# Side-chain swaps in a minibinder against a PaREP1 domain protein

The target is a PaREP1 domain containing protein from Thermoprotei.

Target sequence: MQELPKPWFDLQAYKKTRLLEAKYEAEIAREFLDEGLTRNAAGKAYQAWKALVAGFAVDYRDKLRNLFTGKVKIKGRKVIEKVDWVIAIMPSTALKTVSQVIGGEISLYTNVALLIHQYQYNGPDKEGIVSPYTSDEVAKNDIILLINEIEKILSS

Starting binder sequence: MSEKSEKVRKKLRRYLAFLFQSGGSLATVIILVEKSKMSDEELEEKIEKLKELKDILKKYLKENESTYDYTKVYDVAKYLSKKAKLIIE

Co-folded model of the target and the binder:
């Protein structure tokens, strides 16, 4: 089996792979919307966004290293820098911080992605207390916005 | 790469993107497909097997759309993605 790209092996191959993933995940998100599967579309759009952020995080590795310091031990005895682990895993808890380092549209749209992720889990909140997505239709409009932004970023 | 070969690989990647719920696992399988030494005919055979899994997942999602449960959807999709990974490997 061919070696899988990881940030600690090849940052540029990792970036290329995650951006390609984002492209295909966004395409499937549109397919789910066309089928009326809005919460499933939310899931795919969120994963597409995570992949996109993880790919662009490669270009900001030096800045990110200042925030995610030290080393971590992974499978076996292999020790890697924490920043590379964060880029590789892109945990939901780090997504906001990483997106703020990247800045610009990526920082802004990460807020949309996180709301969509909550909507996938919880569905609409008719009273608007915990989520601004009071209906599936409101959520669908933001899912479309996120997909459009993904496609715009990947085509430039 | 020929236009036909690219279309076959694109179709395979879209089926995999449909089936996989984890970005890390999907990225892995995309690279495996991109660097595959398999012929277009071998890839088409794998596509036919993946179509069965995609149809199963899609039917499940449509039947459960009004009663969506994140954990159940995740478990079903994870099970099917493991089968998809075995087909590709």
């Amino acid at each position: 089996m061919q070696e899988l790209p990881k940030p600690w092996f090849d940052l540029q191959a990792y970036k290329k792979t995650r951006l390609l993933e984002a492209k295909y995940e966004a395409e499937i998100a549109r397919e789910f919307l066309d089928e009326g599967l809005t919460r499933n579309a939310a899931g795919k759009a969120y994963q597409a966004w995570k992949a996109l952020v993880a790919g662009f995080a490669v270009d900001y590795r030096d800045k990110l290293r200042n925030l995610f310091t030290g080393k971590v031990k992974i499978k076996g005895r292999k020790v890697i820098e924490k920043v590379d682990w964060v880029i590789a895993i892109m945990p939901s808890t780090a997504l906001k911080t990483v997106s703020q380092v990247i800045g610009g549209e990526i920082s802004l749209y990460t807020n949309v992605a996180l709301l969509i992720h909550q909507y996938q889990y919880n569905g609409p909140d008719k009273e608007g207390i915990v989520s601004p997505y009071t209906s599936d239709e409101v959520a669908k409009n933001d899912i479309i916005l996120l997909i459009n932004e993904i496609e715009k970023i990947l085509s430039s | 790469m020929s236009e036909k070969s690219e279309k076959v690989r694109k179709k395979l990647r879209r089926y995999l993107a449909f089936l996989f719920q984890s970005g890390g696992s999907l990225a892995t399988v995309i690279i495996l497909v991109e660097k595959s030494k398999m012929s277009d005919e071998e890839l088409e055979e794998k596509i036919e097997k993946l179509k069965e899994l995609k149809d199963i997942l899609k039917k499940y999602l449509k039947e459960n759309e009004s009663t969506y449960d994140y954990t159940k959807v995740y478990d079903v999709a994870k099970y099917l993605s493991k089968k998809a990974k075995l087909i590709i490997e």

All structures here are computed, so every effect on binding is a prediction rather than a measurement.

## 1. Threonine 28 to serine

What does swapping threonine 28 to serine, in the binder's second helix, do to affinity for the target?

Prediction: It raises it. Threonine rests against target Leu4, whereas serine, a methyl group smaller, only grazes it. The contacts do not explain the gain. This mutant replaces the starting design as the incumbent.

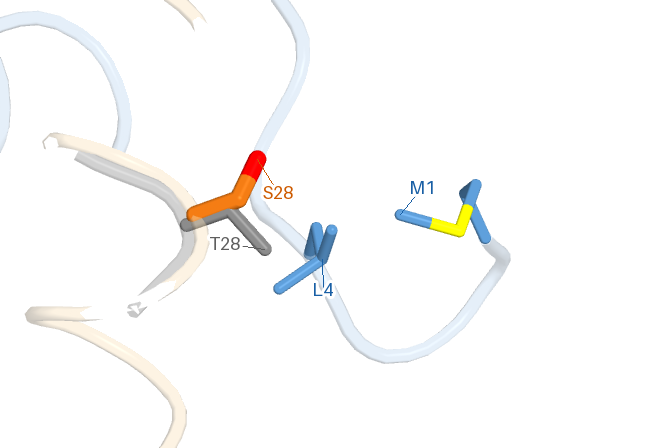
Threonine 28 to serine near target Met1 and Leu4, with the old side chain gray, the new one orange and target residues blue. These views use one predicted model apiece and draw its polar contacts as dashes; the text follows the consensus of the predictions, so the two can differ.

## 2. Glutamate 65 to leucine

Is complex formation favoured or disfavoured by swapping glutamate 65 to leucine in a binder loop?

Prediction: Disfavoured. Glutamate lies against target Leu37, while leucine only brushes Gly36 and Leu37. The swap removes a like charge near target Asp136, but the lost packing apparently matters more. The incumbent stays.

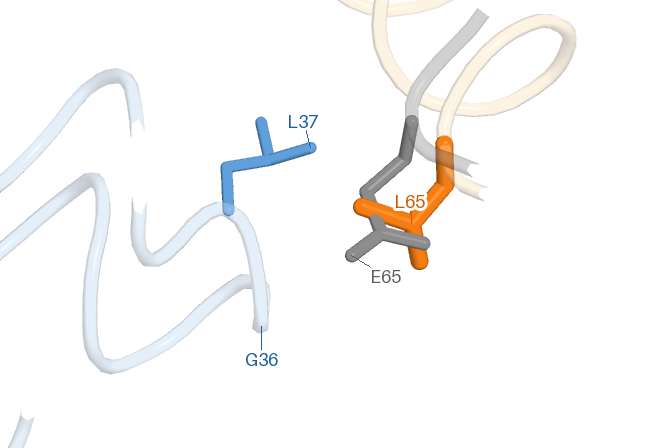
Glutamate 65 to leucine, with target Gly36 and Leu37.

## 3. Alanine 17 to isoleucine

Is the mutant with alanine 17 to isoleucine, in the first helix, better than, worse than or the same as the incumbent?

Prediction: Much worse. Isoleucine keeps alanine's contact with target Tyr24 and its backbone hydrogen bond to Lys44, and also presses on Ile28. However, binder Ile31 leaves target Pro5 and Thr17. The branched side chain may be too bulky here, shifting the binder.

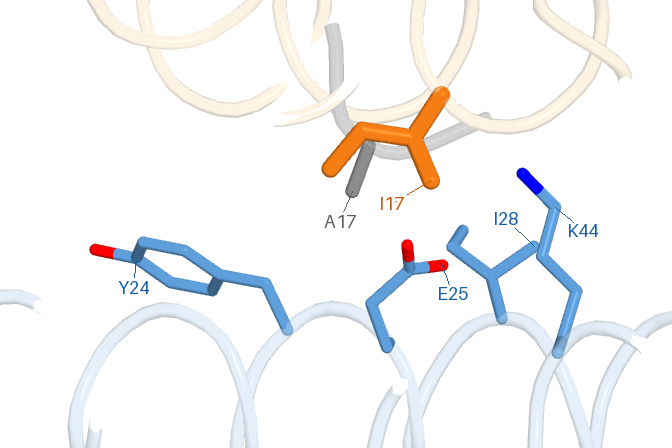
Alanine 17 to isoleucine, with target Tyr24, Glu25, Ile28 and Lys44.

## 4. Valine 73 to lysine

Does swapping valine 73 to lysine, in the fourth helix, compromise recognition of the target?

Prediction: Yes, severely. Valine just reaches target Asn40, and lysine makes no lasting contact. Nearby, binder Tyr68 loses target Arg39 and Gln120. A long, charged side chain may unsettle this end of the binder.

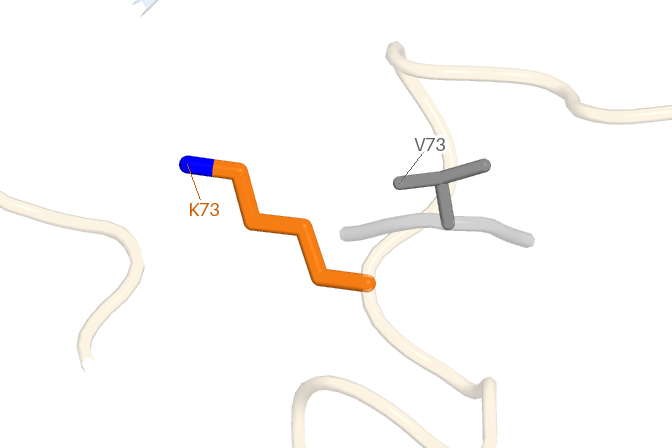
Valine 73 to lysine, with the old binder laid onto the new pose and no target residue near enough to draw.

## 5. Alanine 27 to lysine

Suppose the second helix carried alanine 27 to lysine. Would the binder become poorer?

Prediction: Yes, far poorer. Alanine sits lightly against target Thr17, Arg18 and Glu21. Lysine packs against Thr17 and Arg18 but brings its positive charge close to that arginine. Repulsion, perhaps with crowding, is the likely cost.

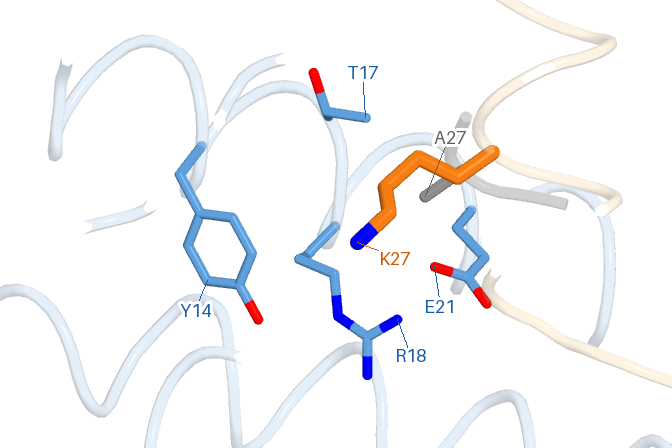
Alanine 27 to lysine, with target Tyr14, Thr17, Arg18 and Glu21.

## 6. Leucine 26 to serine

Does swapping leucine 26 to serine, in the second helix, help or harm binding?

Prediction: It harms it greatly. Leucine lies across target Glu21 and Glu25, and serine trades that packing for a hydrogen bond to Glu25. Binder Arg14 also loses its salt bridge to target Glu27. Even glutamates have nonpolar stems, and covering them seems worth more than the new bond.

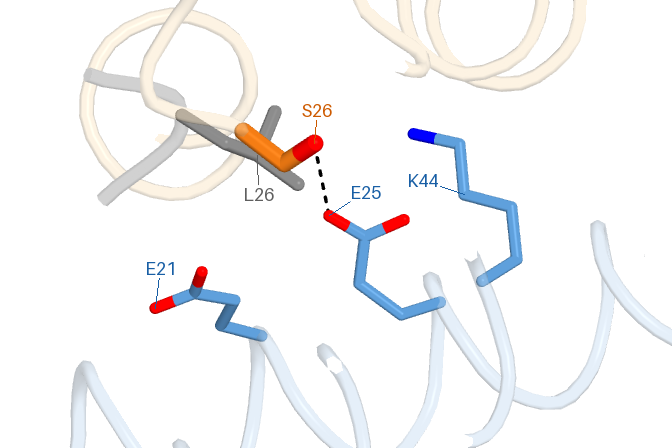
Leucine 26 to serine, with target Glu21, Glu25 and Lys44.

## 7. Isoleucine 31 to serine

How does affinity respond to swapping isoleucine 31 to serine in the second helix?

Prediction: It falls. Isoleucine nestles against target Leu4, Pro5 and Thr17, while serine only skims Glu3 and Pro5. This largely nonpolar patch appears to need a larger, hydrophobic partner.

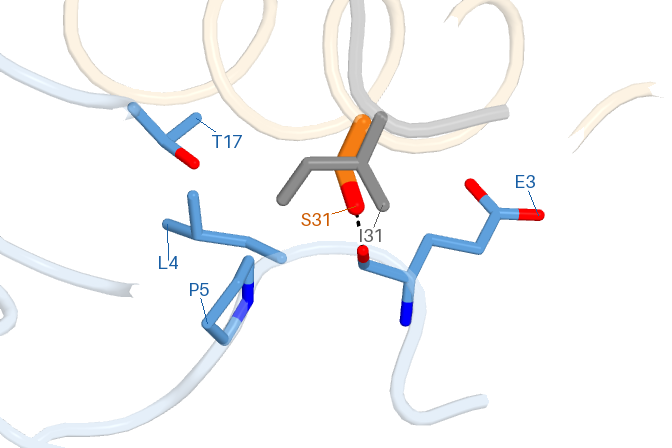
Isoleucine 31 to serine, with target Glu3, Leu4, Pro5 and Thr17.

## 8. Phenylalanine 18 to leucine, glycine 23 to aspartate

Is the complex favoured or disfavoured by phenylalanine 18 to leucine in the first helix, together with glycine 23 to aspartate in the second?

Prediction: Disfavoured. Leucine keeps the ring's contacts with target Ile28 and Phe32 but loses Glu31. Glycine's backbone hydrogen bonds to target Arg18 and Gln47 disappear, and aspartate forms nothing steady instead. Either swap could be responsible.

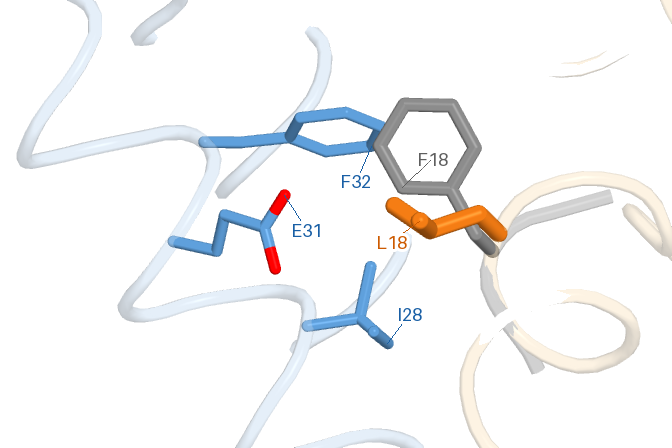
Phenylalanine 18 to leucine, with target Ile28, Glu31 and Phe32.

## 9. Arginine 14 to asparagine, tyrosine 68 to leucine

How does a mutant with arginine 14 to asparagine in the first helix and tyrosine 68 to leucine in a loop compare with the incumbent?

Prediction: Much worse. Arginine leans on target Tyr24 and forms salt bridges with Glu27 and Glu31, all lost with the short, neutral asparagine. Leucine likewise gives up tyrosine's packing against target Arg39 and Gln120. Both losses plausibly matter, but their shares cannot be separated.

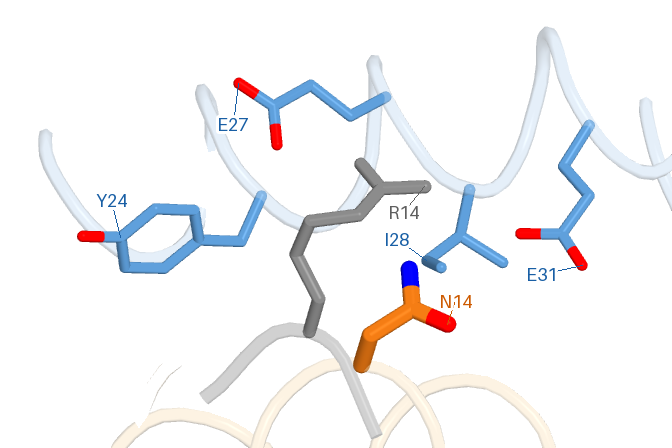
Arginine 14 to asparagine, with target Tyr24, Glu27, Ile28 and Glu31.

## 10. Phenylalanine 18 to tryptophan, glutamate 65 to asparagine

Do phenylalanine 18 to tryptophan and glutamate 65 to asparagine together compromise recognition?

Prediction: No, it is essentially unaffected. Tryptophan still covers target Ile28 and Phe32 and hydrogen bonds to Glu31, which loses its salt bridge with binder Lys54. Asparagine retains target Leu37 and bonds to the Gly36 backbone. Gains and losses may cancel, and neither swap is kept.

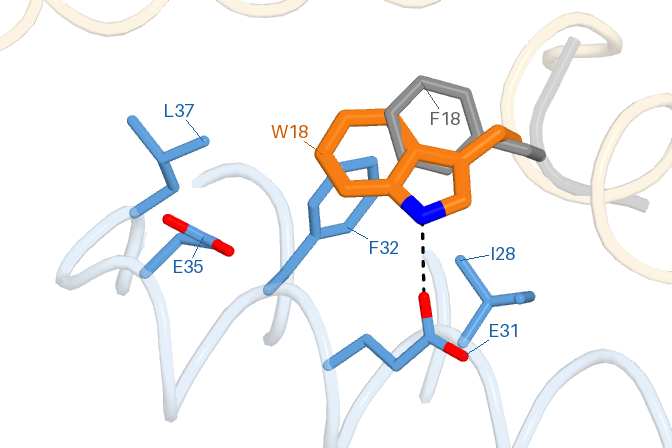
Phenylalanine 18 to tryptophan, with target Ile28, Glu31, Phe32, Glu35 and Leu37.

## 11. Arginine 13 to methionine, phenylalanine 18 to tyrosine

With arginine 13 to methionine and phenylalanine 18 to tyrosine, both in the first helix, would the binder be poorer?

Prediction: No, better. Methionine preserves arginine's packing against target Tyr24, without the hydrogen bond. Tyrosine keeps the ring on target Ile28, Glu31 and Phe32 and adds packing and a hydrogen bond to Glu35, although binder Lys62 loses its salt bridge there. A hydroxyl suits the acidic rim of this hydrophobic patch, but neither swap is tested alone. Both join Ser28 in the new incumbent.

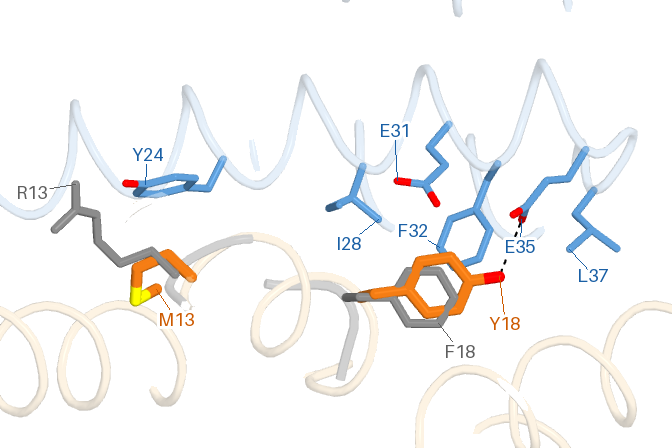
Arginine 13 to methionine and phenylalanine 18 to tyrosine, with target Tyr24, Ile28, Glu31, Phe32, Glu35 and Leu37.

## 12. Lysine 58 to arginine

Does swapping lysine 58 to arginine, in the third helix, help or harm binding?

Prediction: Neither, really. Arginine still lies against target Glu35 but lacks lysine's salt bridge to it, suggesting that this bridge contributes little. The incumbent stays.

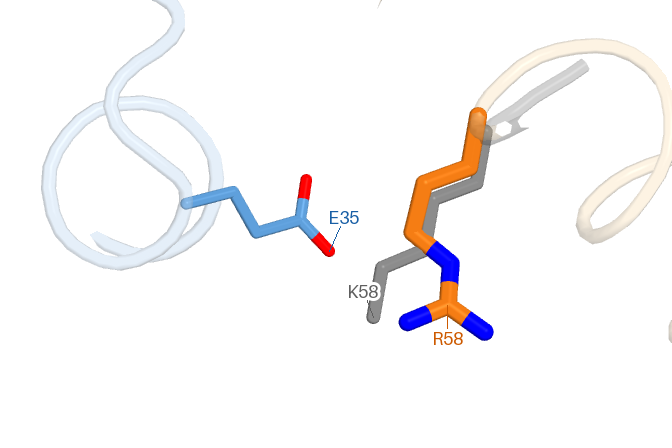
Lysine 58 to arginine, with target Glu35.

## 13. Lysine 35 to asparagine

What happens to affinity on swapping lysine 35 to asparagine in the second helix?

Prediction: It is about unchanged. Neither side chain holds a steady contact with the target, which probably explains the indifference. The swap is not kept.

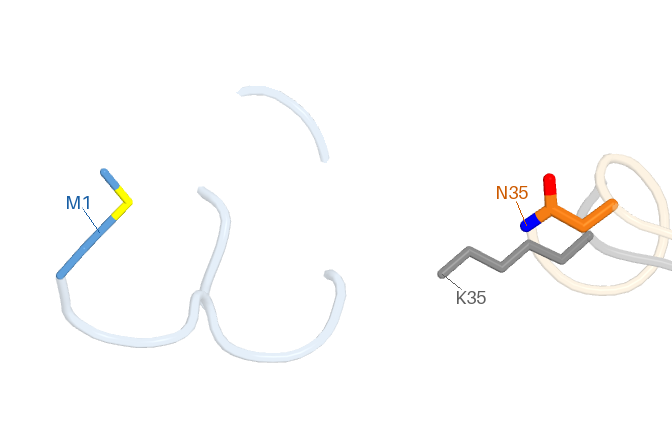
Lysine 35 to asparagine, with target Met1.

## 14. Lysine 10 to glutamate

Does swapping lysine 10 to glutamate, in the first helix, favour or disfavour the complex?

Prediction: Neither. The reversal removes a positive charge near target Lys23, but glutamate forms no salt bridge and merely grazes Tyr24. Charge seems unimportant here, and lysine remains.

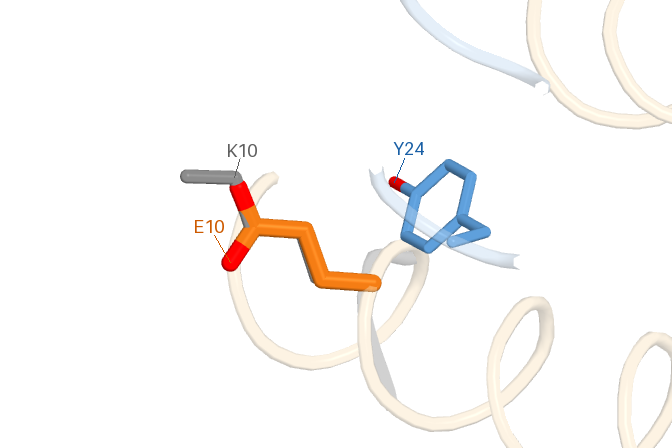
Lysine 10 to glutamate, with target Tyr24.

## 15. Leucine 26 to tyrosine, isoleucine 30 to methionine

Is the mutant with leucine 26 to tyrosine and isoleucine 30 to methionine, both in the second helix, better, worse or the same?

Prediction: Worse. Tyrosine keeps target Glu21 but exchanges Glu25 for Tyr24. Methionine holds target Leu20 and Glu21 but loses Thr17. The original pair may fit this surface more closely, though neither swap can be singled out.

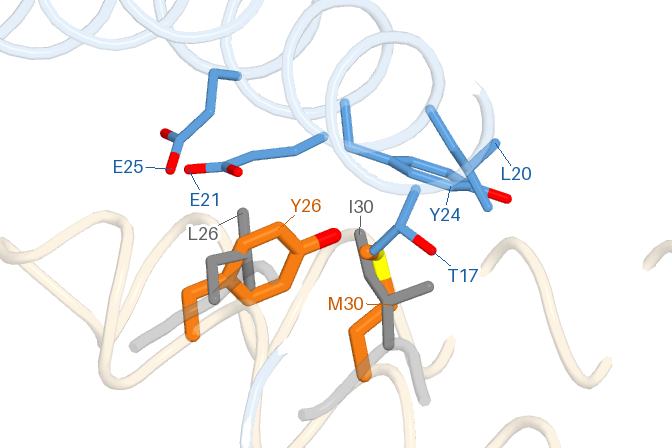
Leucine 26 to tyrosine and isoleucine 30 to methionine, with target Thr17, Leu20, Glu21, Tyr24 and Glu25.

## 16. Alanine 27 to proline, leucine 32 to threonine

Is recognition compromised by alanine 27 to proline plus leucine 32 to threonine in the second helix?

Prediction: No, it is much as before. Proline firms up alanine's light contacts with target Leu4 and Glu21. Where leucine has no steady partner, threonine meets target Met1 and Gln2 and hydrogen bonds to the Gln2 backbone. A chain end is often mobile, so these contacts may be worth little. Neither swap is kept.

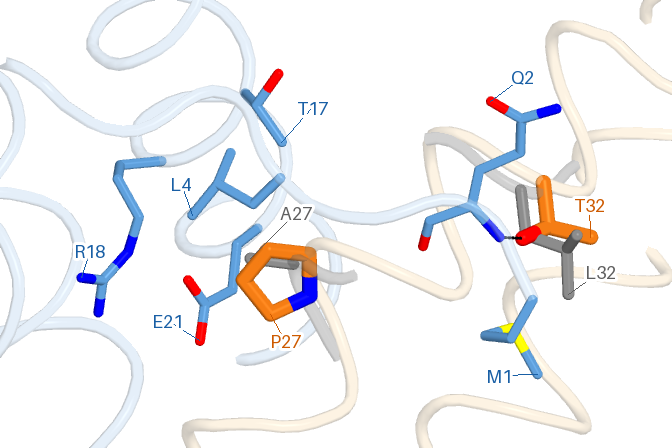
Alanine 27 to proline and leucine 32 to threonine, with target Met1, Gln2, Leu4, Thr17, Arg18 and Glu21.

## 17. Alanine 27 to proline

Suppose alanine 27 to proline were the only swap. Would the binder be poorer?

Prediction: No, about as good. Proline now rests on target Pro5 and Glu21. Unlike lysine, it is compact and uncharged, which may be why it is tolerated. The incumbent stays.

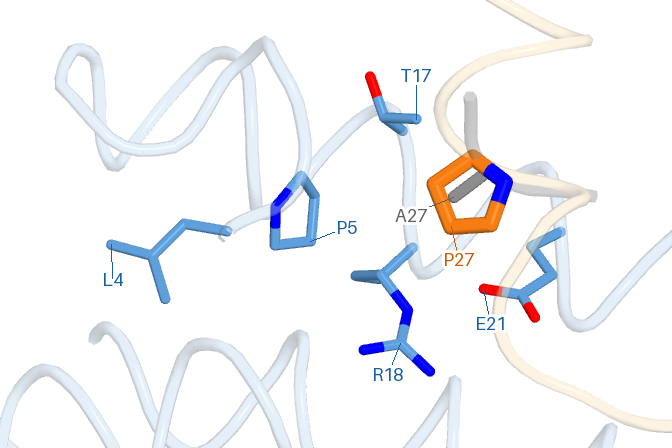
Alanine 27 to proline, with target Leu4, Pro5, Thr17, Arg18 and Glu21.

## 18. Isoleucine 30 to leucine

Does swapping isoleucine 30 to leucine help or harm binding?

Prediction: Neither, really. Leucine keeps target Leu20 and trades Thr17 and Glu21 for Tyr24. One similarly sized hydrophobic side chain apparently serves as well as the other, and isoleucine remains.

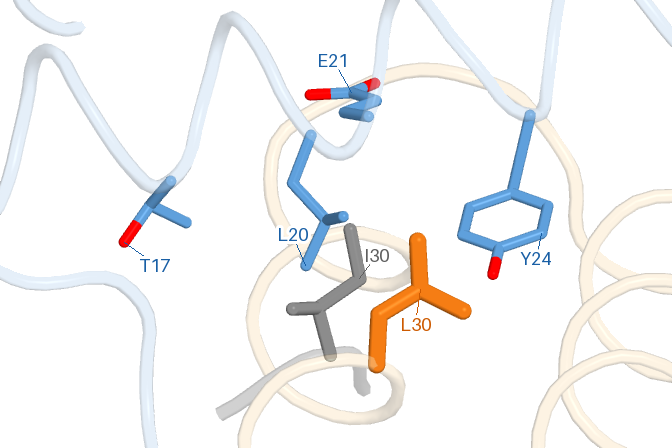
Isoleucine 30 to leucine, with target Thr17, Leu20, Glu21 and Tyr24.

## What this target wants

The best design is mutant 11, carrying threonine 28 to serine, arginine 13 to methionine and phenylalanine 18 to tyrosine. It is predicted to bind far better than the start, with a confidently modelled interface.

Final binder sequence: MSEKSEKVRKKLMRYLAYLFQSGGSLASVIILVEKSKMSDEELEEKIEKLKELKDILKKYLKENESTYDYTKVYDVAKYLSKKAKLIIE

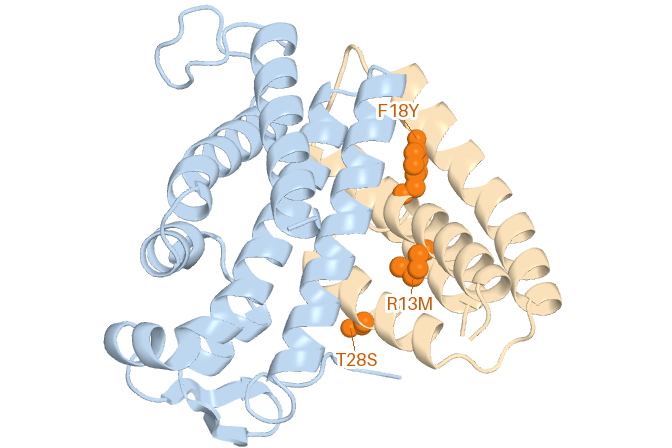
The final complex, with the target pale blue, the binder pale orange and side chains that differ from the start as orange spheres.

In the binder's first helix, the predictions favor an aromatic ring at 18 over target Ile28 and Phe32, best seen as Tyr18 reaching Glu35 in combination with Met13 on Tyr24. They also favor a small residue at 17. In the second helix, they favor aliphatic side chains: Leu26 across target Glu21 and Glu25, isoleucine or leucine at 30 against Leu20, and Ile31 on Pro5 and Thr17. Serine is preferred to threonine at 28, and 27 is best kept compact and neutral.

Binder Arg14, Gly23 and Tyr68 look worth keeping, though each is changed only alongside another swap. Binder Leu61 and Tyr70 also sit in the interface but are untested.

The predictions argue against isoleucine at 17, lysine at 27 or 73, serine at 26 or 31, and leucine at 65. The swaps tried at 10, 35 and 58 make little modelled difference.